# Designing a Minibinder against a PepSY Domain-Containing Protein from Marinobacter

The target is a PepSY domain-containing protein from the bacterium Marinobacter, and the sequence shown may be one domain of it. The binder is a single chain of 94 residues. Every structure and every verdict on binding here is computed from a modelled interface; none is a laboratory measurement.

Target sequence: MKTLTALGLIAGITAAPLAMADARLDDAKRAVALGTDYGMVEFRSIEFDDDHQDDVEIEGWLDDQWYVELEFDDNGNIERENRSRYDRERFGLSADAVLDYLDAAGREGMVWFDEFEISSRGNITVEGDDDRDQELEIDFRSDSLEPVRVERDD

Starting binder sequence: SEDDENEEEIARRLKAFARRNGFSLEIEGRREREPGRVTIYYFILLAPSGSFIEGEFTYYSDSLDYDVLYKYAKRAVRWMIDDYLEELEEERRR

Here is the predicted structure of the unmutated complex.
């Protein structure tokens, strides 16, 4: 009856790792959707769920040159927004690109997502925790989904 | 009125803050929607370079607390200043 034992193992393995990864990643993807629903076309940074704060904070650009900072409450409603406009280059990522980097961080073992950020030079950082609750910091260049550095802290 | 006095004090404090950082701040606006729900300030910052930075601060709340309003309005002005200065720093490194 090796088949029954294998089914039990497969179900346990599949449910625990995939469910945790999907739920955490799905929450991060929902945060990106909050910015998109507001009208953001390029994302500069996202704070997904701070250790001691529940609010999502998003910075990025609208299609009309406005740079925006948003803070959302627990219900997904905007609590605060700031807009700024002056002559500057935009260097944010599309929502789809952000999702690709979140997926890449998940492939490196990140299951809890804390922060996404891109610099004006194209340096990308995704911060979070792995399944052992150890901090991960993953660095990318904006032209590749291959990490240039993966740093783990205990 | 007491509301007018509070708004004048906030404006004075924000302008002084901007000036200490080398910026000139003009402020317009107050409440645009229903009483007690939304505060909107329109900012024009003149940078030392001569650049103009447009800003719009919007805060949603269930009640009016002028100390909280000043706290977040000042944060908005600081955010605009810091963002602009960071961009200048990045330009120098290019």
């Amino acid at each position: 009856m090796k088949t029954l034992t294998a089914l039990g193992l497969i179900a346990g393995i599949t449910a625990a790792p995939l469910a945790m990864a999907d739920a955490r990643l799905d929450d991060a993807k929902r945060a990106v959707a909050l910015g998109t629903d507001y009208g953001m076309v390029e994302f500069r940074s996202i704070e997904f769920d701070d250790d001691h704060q529940d609010d999502v904070e998003i910075e990025g650009w609208l299609d009309d040159q406005w740079y925006v900072e948003l803070e959302f409450d627990d219900n997904g409603n905007i609590e605060r927004e700031n807009r700024s406009r002056y002559d500057r280059e935009r260097f944010g990522l599309s929502a789809d690109a952000v999702l690709d980097y979140l997926d890449a961080a998940g492939r490196e073992g990140m299951v809890w997502f804390d922060e996404f950020e891109i610099s004006s030079r194209g340096n990308i950082t995704v911060e979070g925790d792995d399944d052992r609750d150890q901090e991960l910091e993953i660095d990318f260049r904006s032209d590749s989904l291959e990490p240039v550095r993966v740093e783990r802290d205990d | 009125s007491e509301d007018d006095e509070n708004e004048e004090e906030i404006a004075r404090r924000l302008k002084a803050f901007a000036r200490r950082n080398g910026f000139s701040l003009e402020i317009e606006g107050r409440r645009e929607r229903e009483p007690g729900r939304v505060t909107i300030y329109y900012f024009i910052l003149l940078a030392p370079s001569g650049s103009f930075i447009e800003g719009e601060f919007t805060y949603y709340s269930d009640s009016l607390d002028y100390d909280v309003l000043y706290k977040y309005a000042k944060r908005a002005v600081r955010w605009m200043i810091d963002d602009y200065l960071e961009e200048l720093e990045e330009e120098r490194r290019r």

The starting design sits on the target with two elements, strand 3 and helix 2. Along strand 3, binder residues Glu54, Glu56, Thr58 and Tyr60 pair backbone to backbone with target residues Arg85, Arg83, Glu81 and Glu79. Beside them, binder Ile53 packs on target Tyr86. From helix 2, binder Trp79 lies across a patch running from target Glu59 to Ser84. Further along that helix, binder Asp83, Glu86, Glu87 and Glu90 form salt bridges with target Arg44, Arg88 and Arg121. The target surface is thus a mix of basic residues, acidic residues and a few aromatic ones, and each candidate below edits the running best at that point.

1. Predict the consequence of Arg19 to Glu (helix 1) together with Glu34 to Pro (strand 1) for target engagement. Probably stronger engagement, by a plain margin, so both edits are carried forward. Neither position has a steady target contact before or after. Elsewhere, binder Glu87 now packs on target Arg88, and binder Arg94 on target Glu89. These small gains don't show how such distant edits help, and the pair can't be separated.

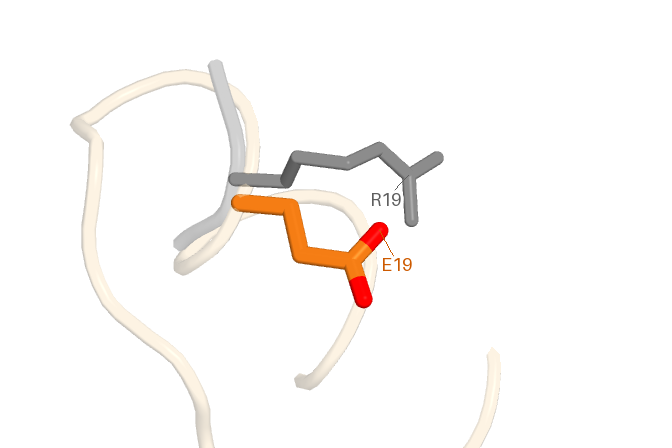
Close-up of Arg19 to Glu, with the old side chain in gray and the new one in orange; no target residue, which would be blue, is close enough to be drawn. The close-ups each come from a single predicted structure, whose polar contacts are dashed; only those that persist from model to model count as bonds in the text.

2. Tell me whether Arg75 to Glu leaves the binder binding the target better or worse than the running best. Worse, and by a large predicted margin, so the running best stays. Arg75 is on helix 2, near target Arg80, a neighbour of like charge. Glu might seem the better match, yet the model finds no reliable placement for this variant. One inference is that target acids nearby, such as Glu69 and Glu71, disfavor a negative side chain here.

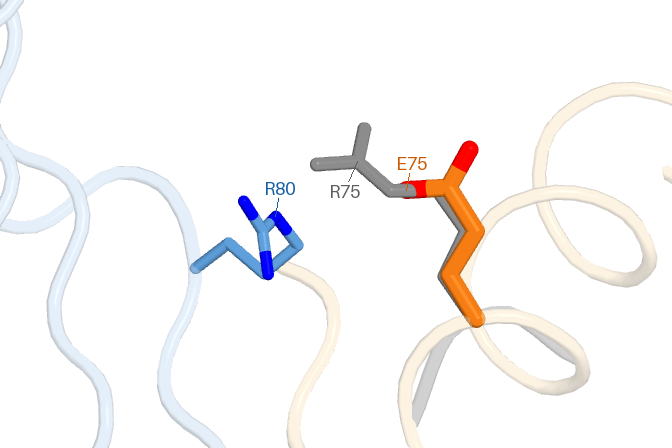
Close-up of Arg75 to Glu, laid onto the earlier design's pose, with target Arg80.

3. We would like to know, if possible, whether the Asp83 to Ala plus Glu90 to Trp variant should be considered a downgrade from the running best. Yes, a downgrade, and a large one by prediction; neither edit is kept. Both residues are on helix 2. Asp83 bridges target Arg44 and Arg88 and hydrogen-bonds to Tyr86, whereas Ala83 only packs on Tyr67. Trp90 keeps a hydrogen bond to target Ser120 but loses the salt bridge with Arg121. The likely reason is the loss of negative charge facing arginines, though the two edits' shares are unknown.

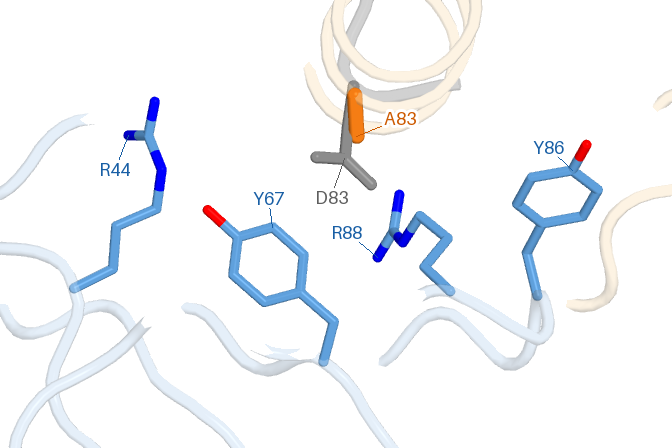
Close-up of Asp83 to Ala, with target Arg44, Tyr67, Tyr86 and Arg88.

4. Would swapping the running best for the Glu54 to Asp plus Met80 to Asn variant improve our hit against the target? No, a setback, and the predicted loss is large; the running best is unchanged. On strand 3, Glu54 packs on target Trp66 and Arg85, pairs with Arg85 through the backbone and forms a salt bridge with it. On helix 2, Met80 only grazes target Ser84. The variant's own contacts can't be read with confidence. Asp keeps the charge but is shorter, so it may reach Arg85 less well; the effect of Asn80 can't be split off.

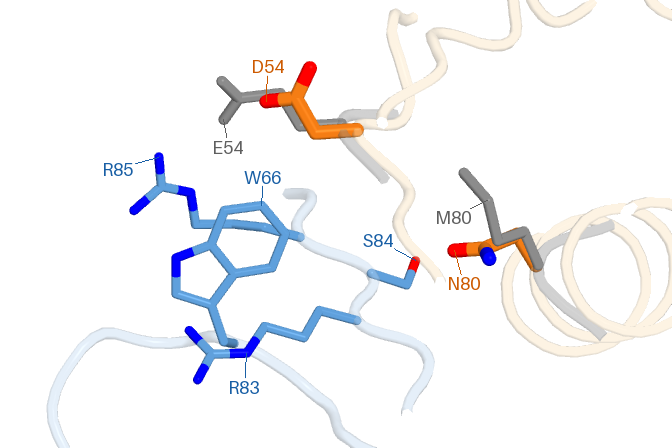
Close-up of Glu54 to Asp and Met80 to Asn, laid onto the earlier design's pose, with target Trp66, Arg83, Ser84 and Arg85.

5. Predict the consequence of Arg93 to Lys, near the end of helix 2, for target engagement. Probably no change in engagement, so the running best keeps its Arg93. The arginine packs on target Arg121 despite the like charge. Lysine stays close to Arg121 but loses that packing. The edit preserves the positive charge, which probably explains why so little changes.

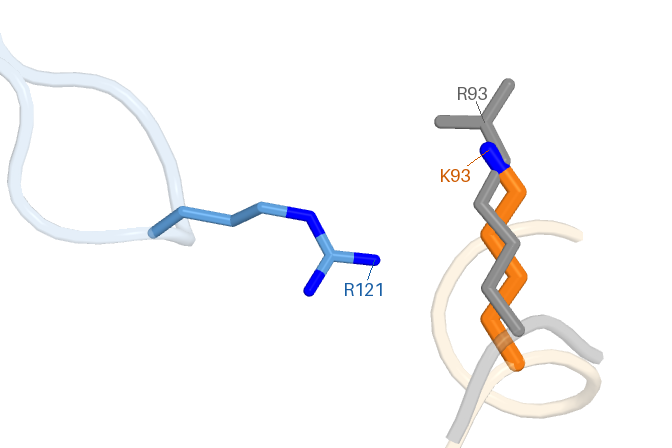
Close-up of Arg93 to Lys, with target Arg121.

6. Tell me whether Ile53 to Arg leaves the binder binding the target better or worse than the running best. Worse, with a large predicted drop, and the edit is dropped. Ile53, on strand 3, packs on target Tyr86; Arg53 has no steady target contact. Binder Glu54 also loses its salt bridge with target Arg85, and binder Trp79 its packing on Val68 and Glu69. New salt bridges from binder Arg75 to target Glu69 and from binder Glu90 to target Arg88 don't make up for this. A charged side chain is probably a poor substitute for a greasy one against Tyr86.

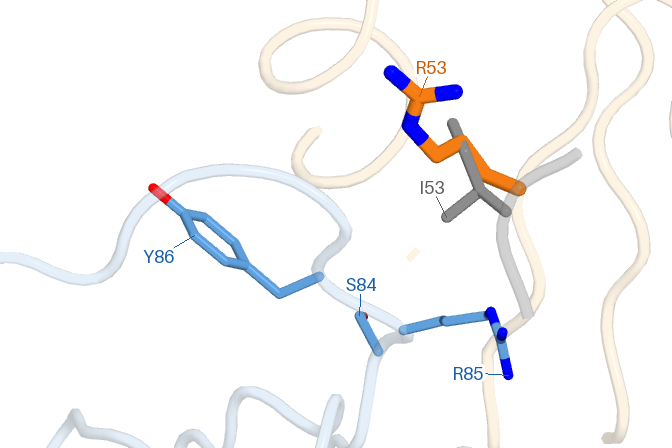
Close-up of Ile53 to Arg, with target Ser84, Arg85 and Tyr86.

7. We would like to know, if possible, whether the Met80 to Asn plus Glu87 to Asn variant should be considered a downgrade from the running best. Yes, a downgrade, again large in the predictions, so neither edit carries over. Both positions are on helix 2. Met80 makes only slight contact with target Ser84, while Glu87 packs on target Tyr86 and Arg88. The model doesn't settle on a pose for the variant, so its contacts are unknown. Asn87 lacks the negative charge that suits Arg88, a possible factor, but the edits came together.

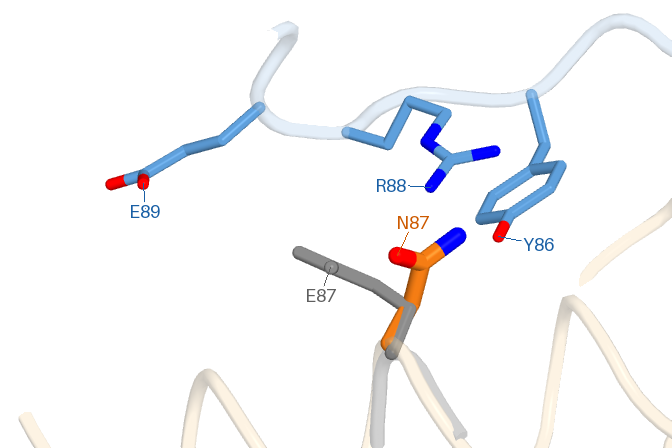
Close-up of Glu87 to Asn, laid onto the earlier design's pose, with target Tyr86, Arg88 and Glu89.

8. Would swapping the running best for the Ile53 to Ala plus Glu90 to Gly variant improve our hit against the target? No, a setback, with much weaker binding predicted; the running best stands. Ala53 still packs on target Tyr86, though it is a smaller side chain than Ile. On helix 2, Gly90 has no side chain to replace Glu90's hydrogen bond to target Ser120 or its salt bridge with Arg121. Packing by binder Glu54, Glu87 and Arg94 is lost too. The missing contacts at position 90 are a plausible cause, but not an isolated one.

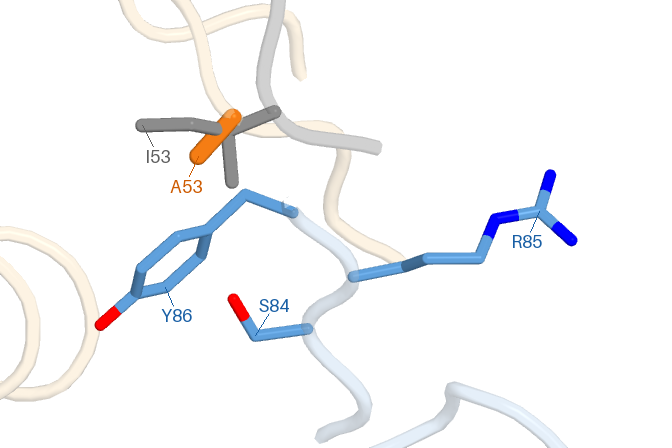
Close-up of Ile53 to Ala, with target Ser84, Arg85 and Tyr86.

9. Predict the consequence of Glu56 to Asp (strand 3) together with Tyr72 to Phe (helix 2) for target engagement. Probably weaker engagement, by a large margin, so both edits are left out. Glu56 pairs with target Arg83 through the backbone and packs on it, and Tyr72 packs on target Arg80. The new placements are too uncertain to interpret. Both edits look mild, one shortening an acid and the other removing a hydroxyl, and the known contacts don't explain so large a loss.

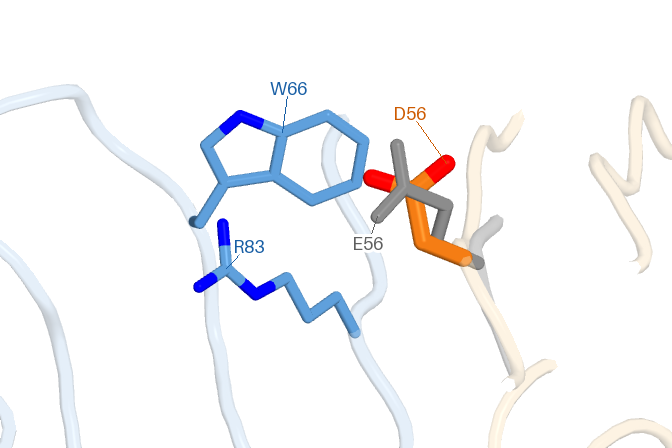
Close-up of Glu56 to Asp, laid onto the earlier design's pose, with target Trp66 and Arg83.

10. Tell me whether Gly29 to Leu plus Glu87 to Arg leaves the binder binding the target better or worse than the running best. Worse, and far worse by prediction; the running best doesn't change. Position 29, on strand 1, has no steady target contact either way. On helix 2, Arg87 moves from Tyr86 to pack on target Asp87 and Arg88, and gains a salt bridge with Asp87. Meanwhile binder Ile53 loses its packing on Tyr86, and binder Asp83 its salt bridge with Arg44. Placing a positive charge beside target Arg88 may contribute, though Leu29 can't be excluded.

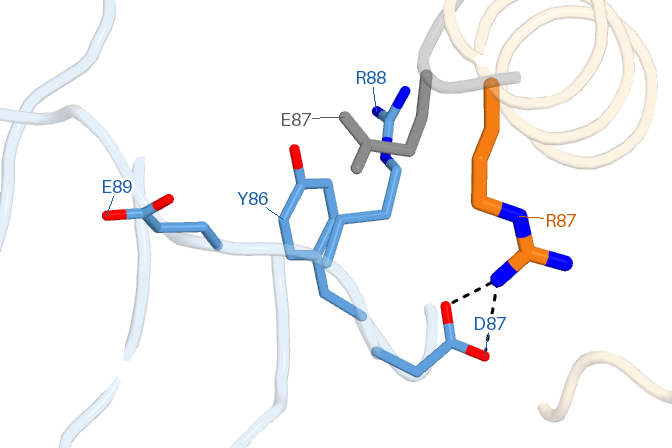
Close-up of Glu87 to Arg, with target Tyr86, Asp87, Arg88 and Glu89.

11. We would like to know, if possible, whether the Tyr59 to Thr variant should be considered a downgrade from the running best. No, an upgrade, with plainly better binding predicted, and Thr59 joins the running best. On strand 3, Tyr59 only brushes target Glu79, and Thr59 touches Glu79 and Arg80 just as lightly. Around it, binder Tyr60 now also packs on target Glu81, and binder Arg75 forms a salt bridge with Glu71. Perhaps the smaller side chain lets these neighbours settle better.

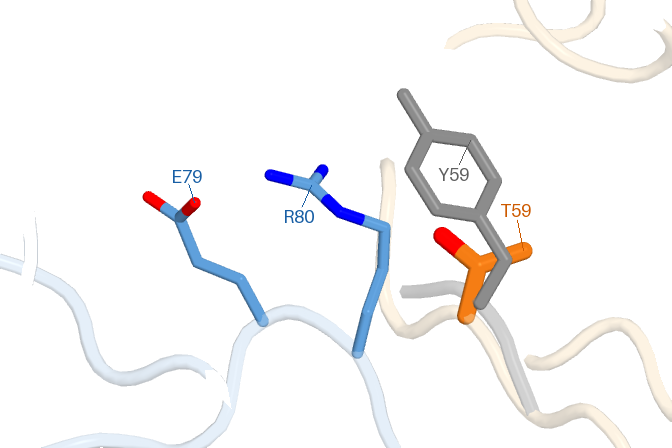
Close-up of Tyr59 to Thr, with target Glu79 and Arg80.

12. Would swapping the running best for the Glu54 to Asp plus Arg75 to Tyr variant improve our hit against the target? No, a setback, and a large one in the predictions; both original residues remain. Glu54 still holds target Arg85 by salt bridge and backbone pairing, and packs on Trp66. Arg75 now bridges target Glu71. The model can't place the variant confidently, but uncharged Tyr can't form that salt bridge, which may matter. How much Asp54 adds is unclear.

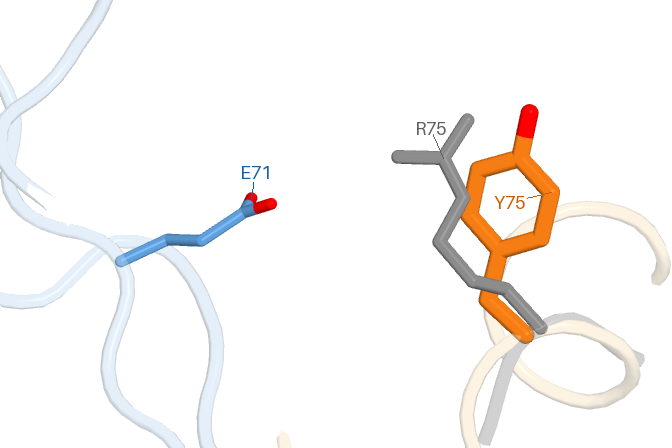
Close-up of Arg75 to Tyr, laid onto the earlier design's pose, with target Glu71.

13. Predict the consequence of Arg33 to Asp (strand 1) together with Glu87 to His (helix 2) for target engagement. Probably stronger engagement, by a plain margin, and both edits enter the running best. Position 33 has no steady target contact before or after. His87 gives up Glu87's salt bridge with target Arg88 but still packs on Tyr86 and Arg88. Binder Arg93 gains a backbone hydrogen bond to target Arg121, while Asp83 loses its backbone one to Tyr86. The aromatic ring of His may suit Tyr86, but the contacts don't settle which edit helps.

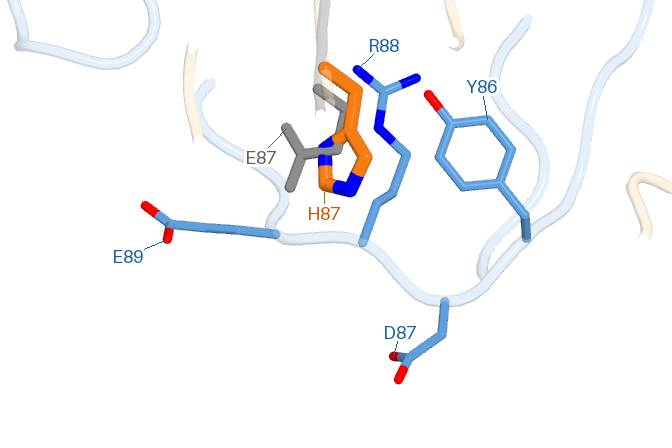
Close-up of Glu87 to His, with target Tyr86, Asp87, Arg88 and Glu89.

14. Tell me whether Ala76 to Arg plus Met80 to Ala leaves the binder binding the target better or worse than the running best. Worse, by a large predicted margin, so neither edit is adopted. On helix 2, Ala76 lightly touches target Asn82, and Met80 lightly touches Arg83 and Ser84. No dependable pose emerges for the variant. A long, charged Arg may crowd a spot where small Ala fits, but Met80 changed at the same time.

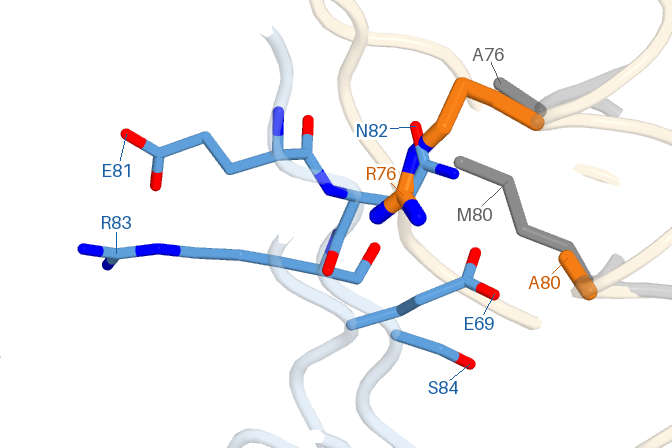
Close-up of Ala76 to Arg and Met80 to Ala, laid onto the earlier design's pose, with target Glu69, Glu81, Asn82, Arg83 and Ser84.

15. We would like to know, if possible, whether the Phe57 to His plus Tyr60 to Trp variant should be considered a downgrade from the running best. Yes, a downgrade, and the predicted loss is large; the running best holds. On strand 3, Phe57 packs on target Arg80. In the loop just after, Tyr60 packs on target Ile78, Glu79 and Glu81, pairs with Glu79 through the backbone and hydrogen-bonds to Glu81. The variant's contacts remain unresolved. Bulkier Trp may not fit Tyr60's place, but the edits can't be told apart.

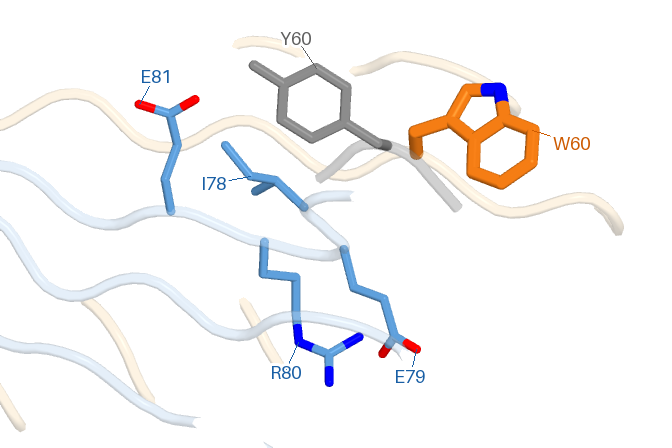
Close-up of Tyr60 to Trp, laid onto the earlier design's pose, with target Ile78, Glu79, Arg80 and Glu81.

16. Would swapping the running best for the Thr59 to Asp variant improve our hit against the target? No, it's a lateral change, with about equal binding predicted, so Thr59 is retained. On strand 3, Asp59 packs on target Arg80, where Thr59 made only light contact. Against that, binder Arg93 loses its backbone hydrogen bond to target Arg121. Opposite charges probably favor the new contact, and the loss elsewhere may offset it.

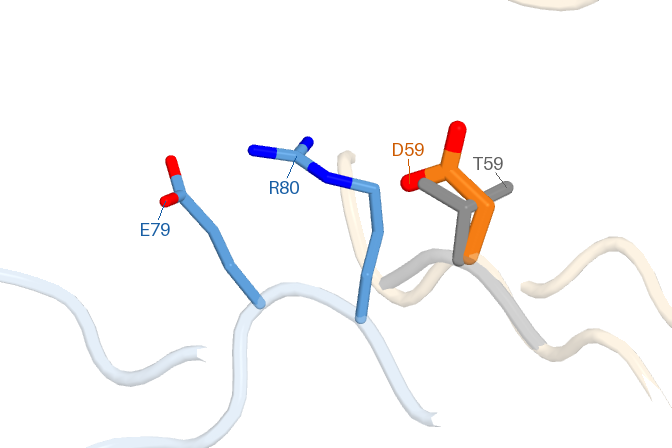
Close-up of Thr59 to Asp, with target Glu79 and Arg80.

The overall best is the candidate from paragraph 13. It carries Arg19 to Glu, Arg33 to Asp, Glu34 to Pro, Tyr59 to Thr and Glu87 to His, and its predicted binding is far better than the starting design's.

Final binder sequence: SEDDENEEEIARRLKAFAERNGFSLEIEGRREDPPGRVTIYYFILLAPSGSFIEGEFTTYSDSLDYDVLYKYAKRAVRWMIDDYLEHLEEERRR

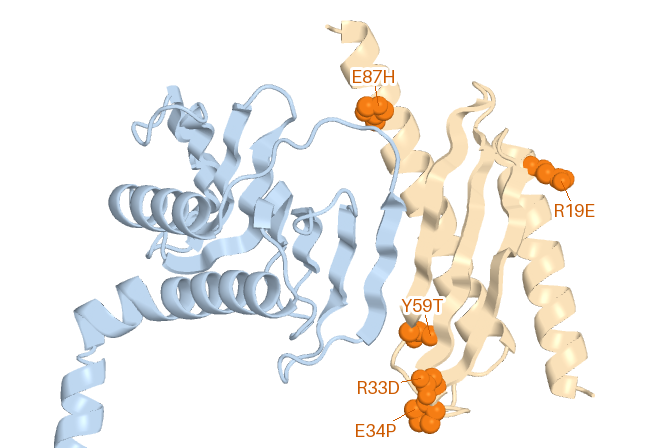
The whole final complex, with the target in pale blue, the binder in pale orange and the side chains that differ from the start as orange spheres.

What this target wants, according to the predictions, is a binder that pairs along its edge strand and answers its charges from a helix. At position 53 they favor a greasy side chain against target Tyr86: Arg alone is far worse, and Ala also fails, though alongside another edit. At 75 they favor Arg, close to target acids; Glu alone is far worse, and Tyr fails in a pair. Glu54, Asp83 and Glu90 face target arginines, and every variant that changes them loses heavily, but always in pairs, so keeping them is prudent rather than proven. The same caution covers Glu56, Phe57, Tyr60, Tyr72, Ala76 and Met80.

Position 87 accepts His in a successful pair, while Asn and Arg appear only in failing ones. Position 59 is more forgiving: Thr improves on Tyr, and Asp roughly equals Thr. Position 93 takes Arg or Lys about equally. Trp79 spans a broad patch of the target but is never edited, so its importance is inferred from contacts alone. Finally, edits away from the interface can accompany predicted gains, as at 19 and 34, without the contacts showing why. What to avoid, on this evidence, is charge at 53, lost or reversed charge at 75, and casual changes to the acids facing target arginines.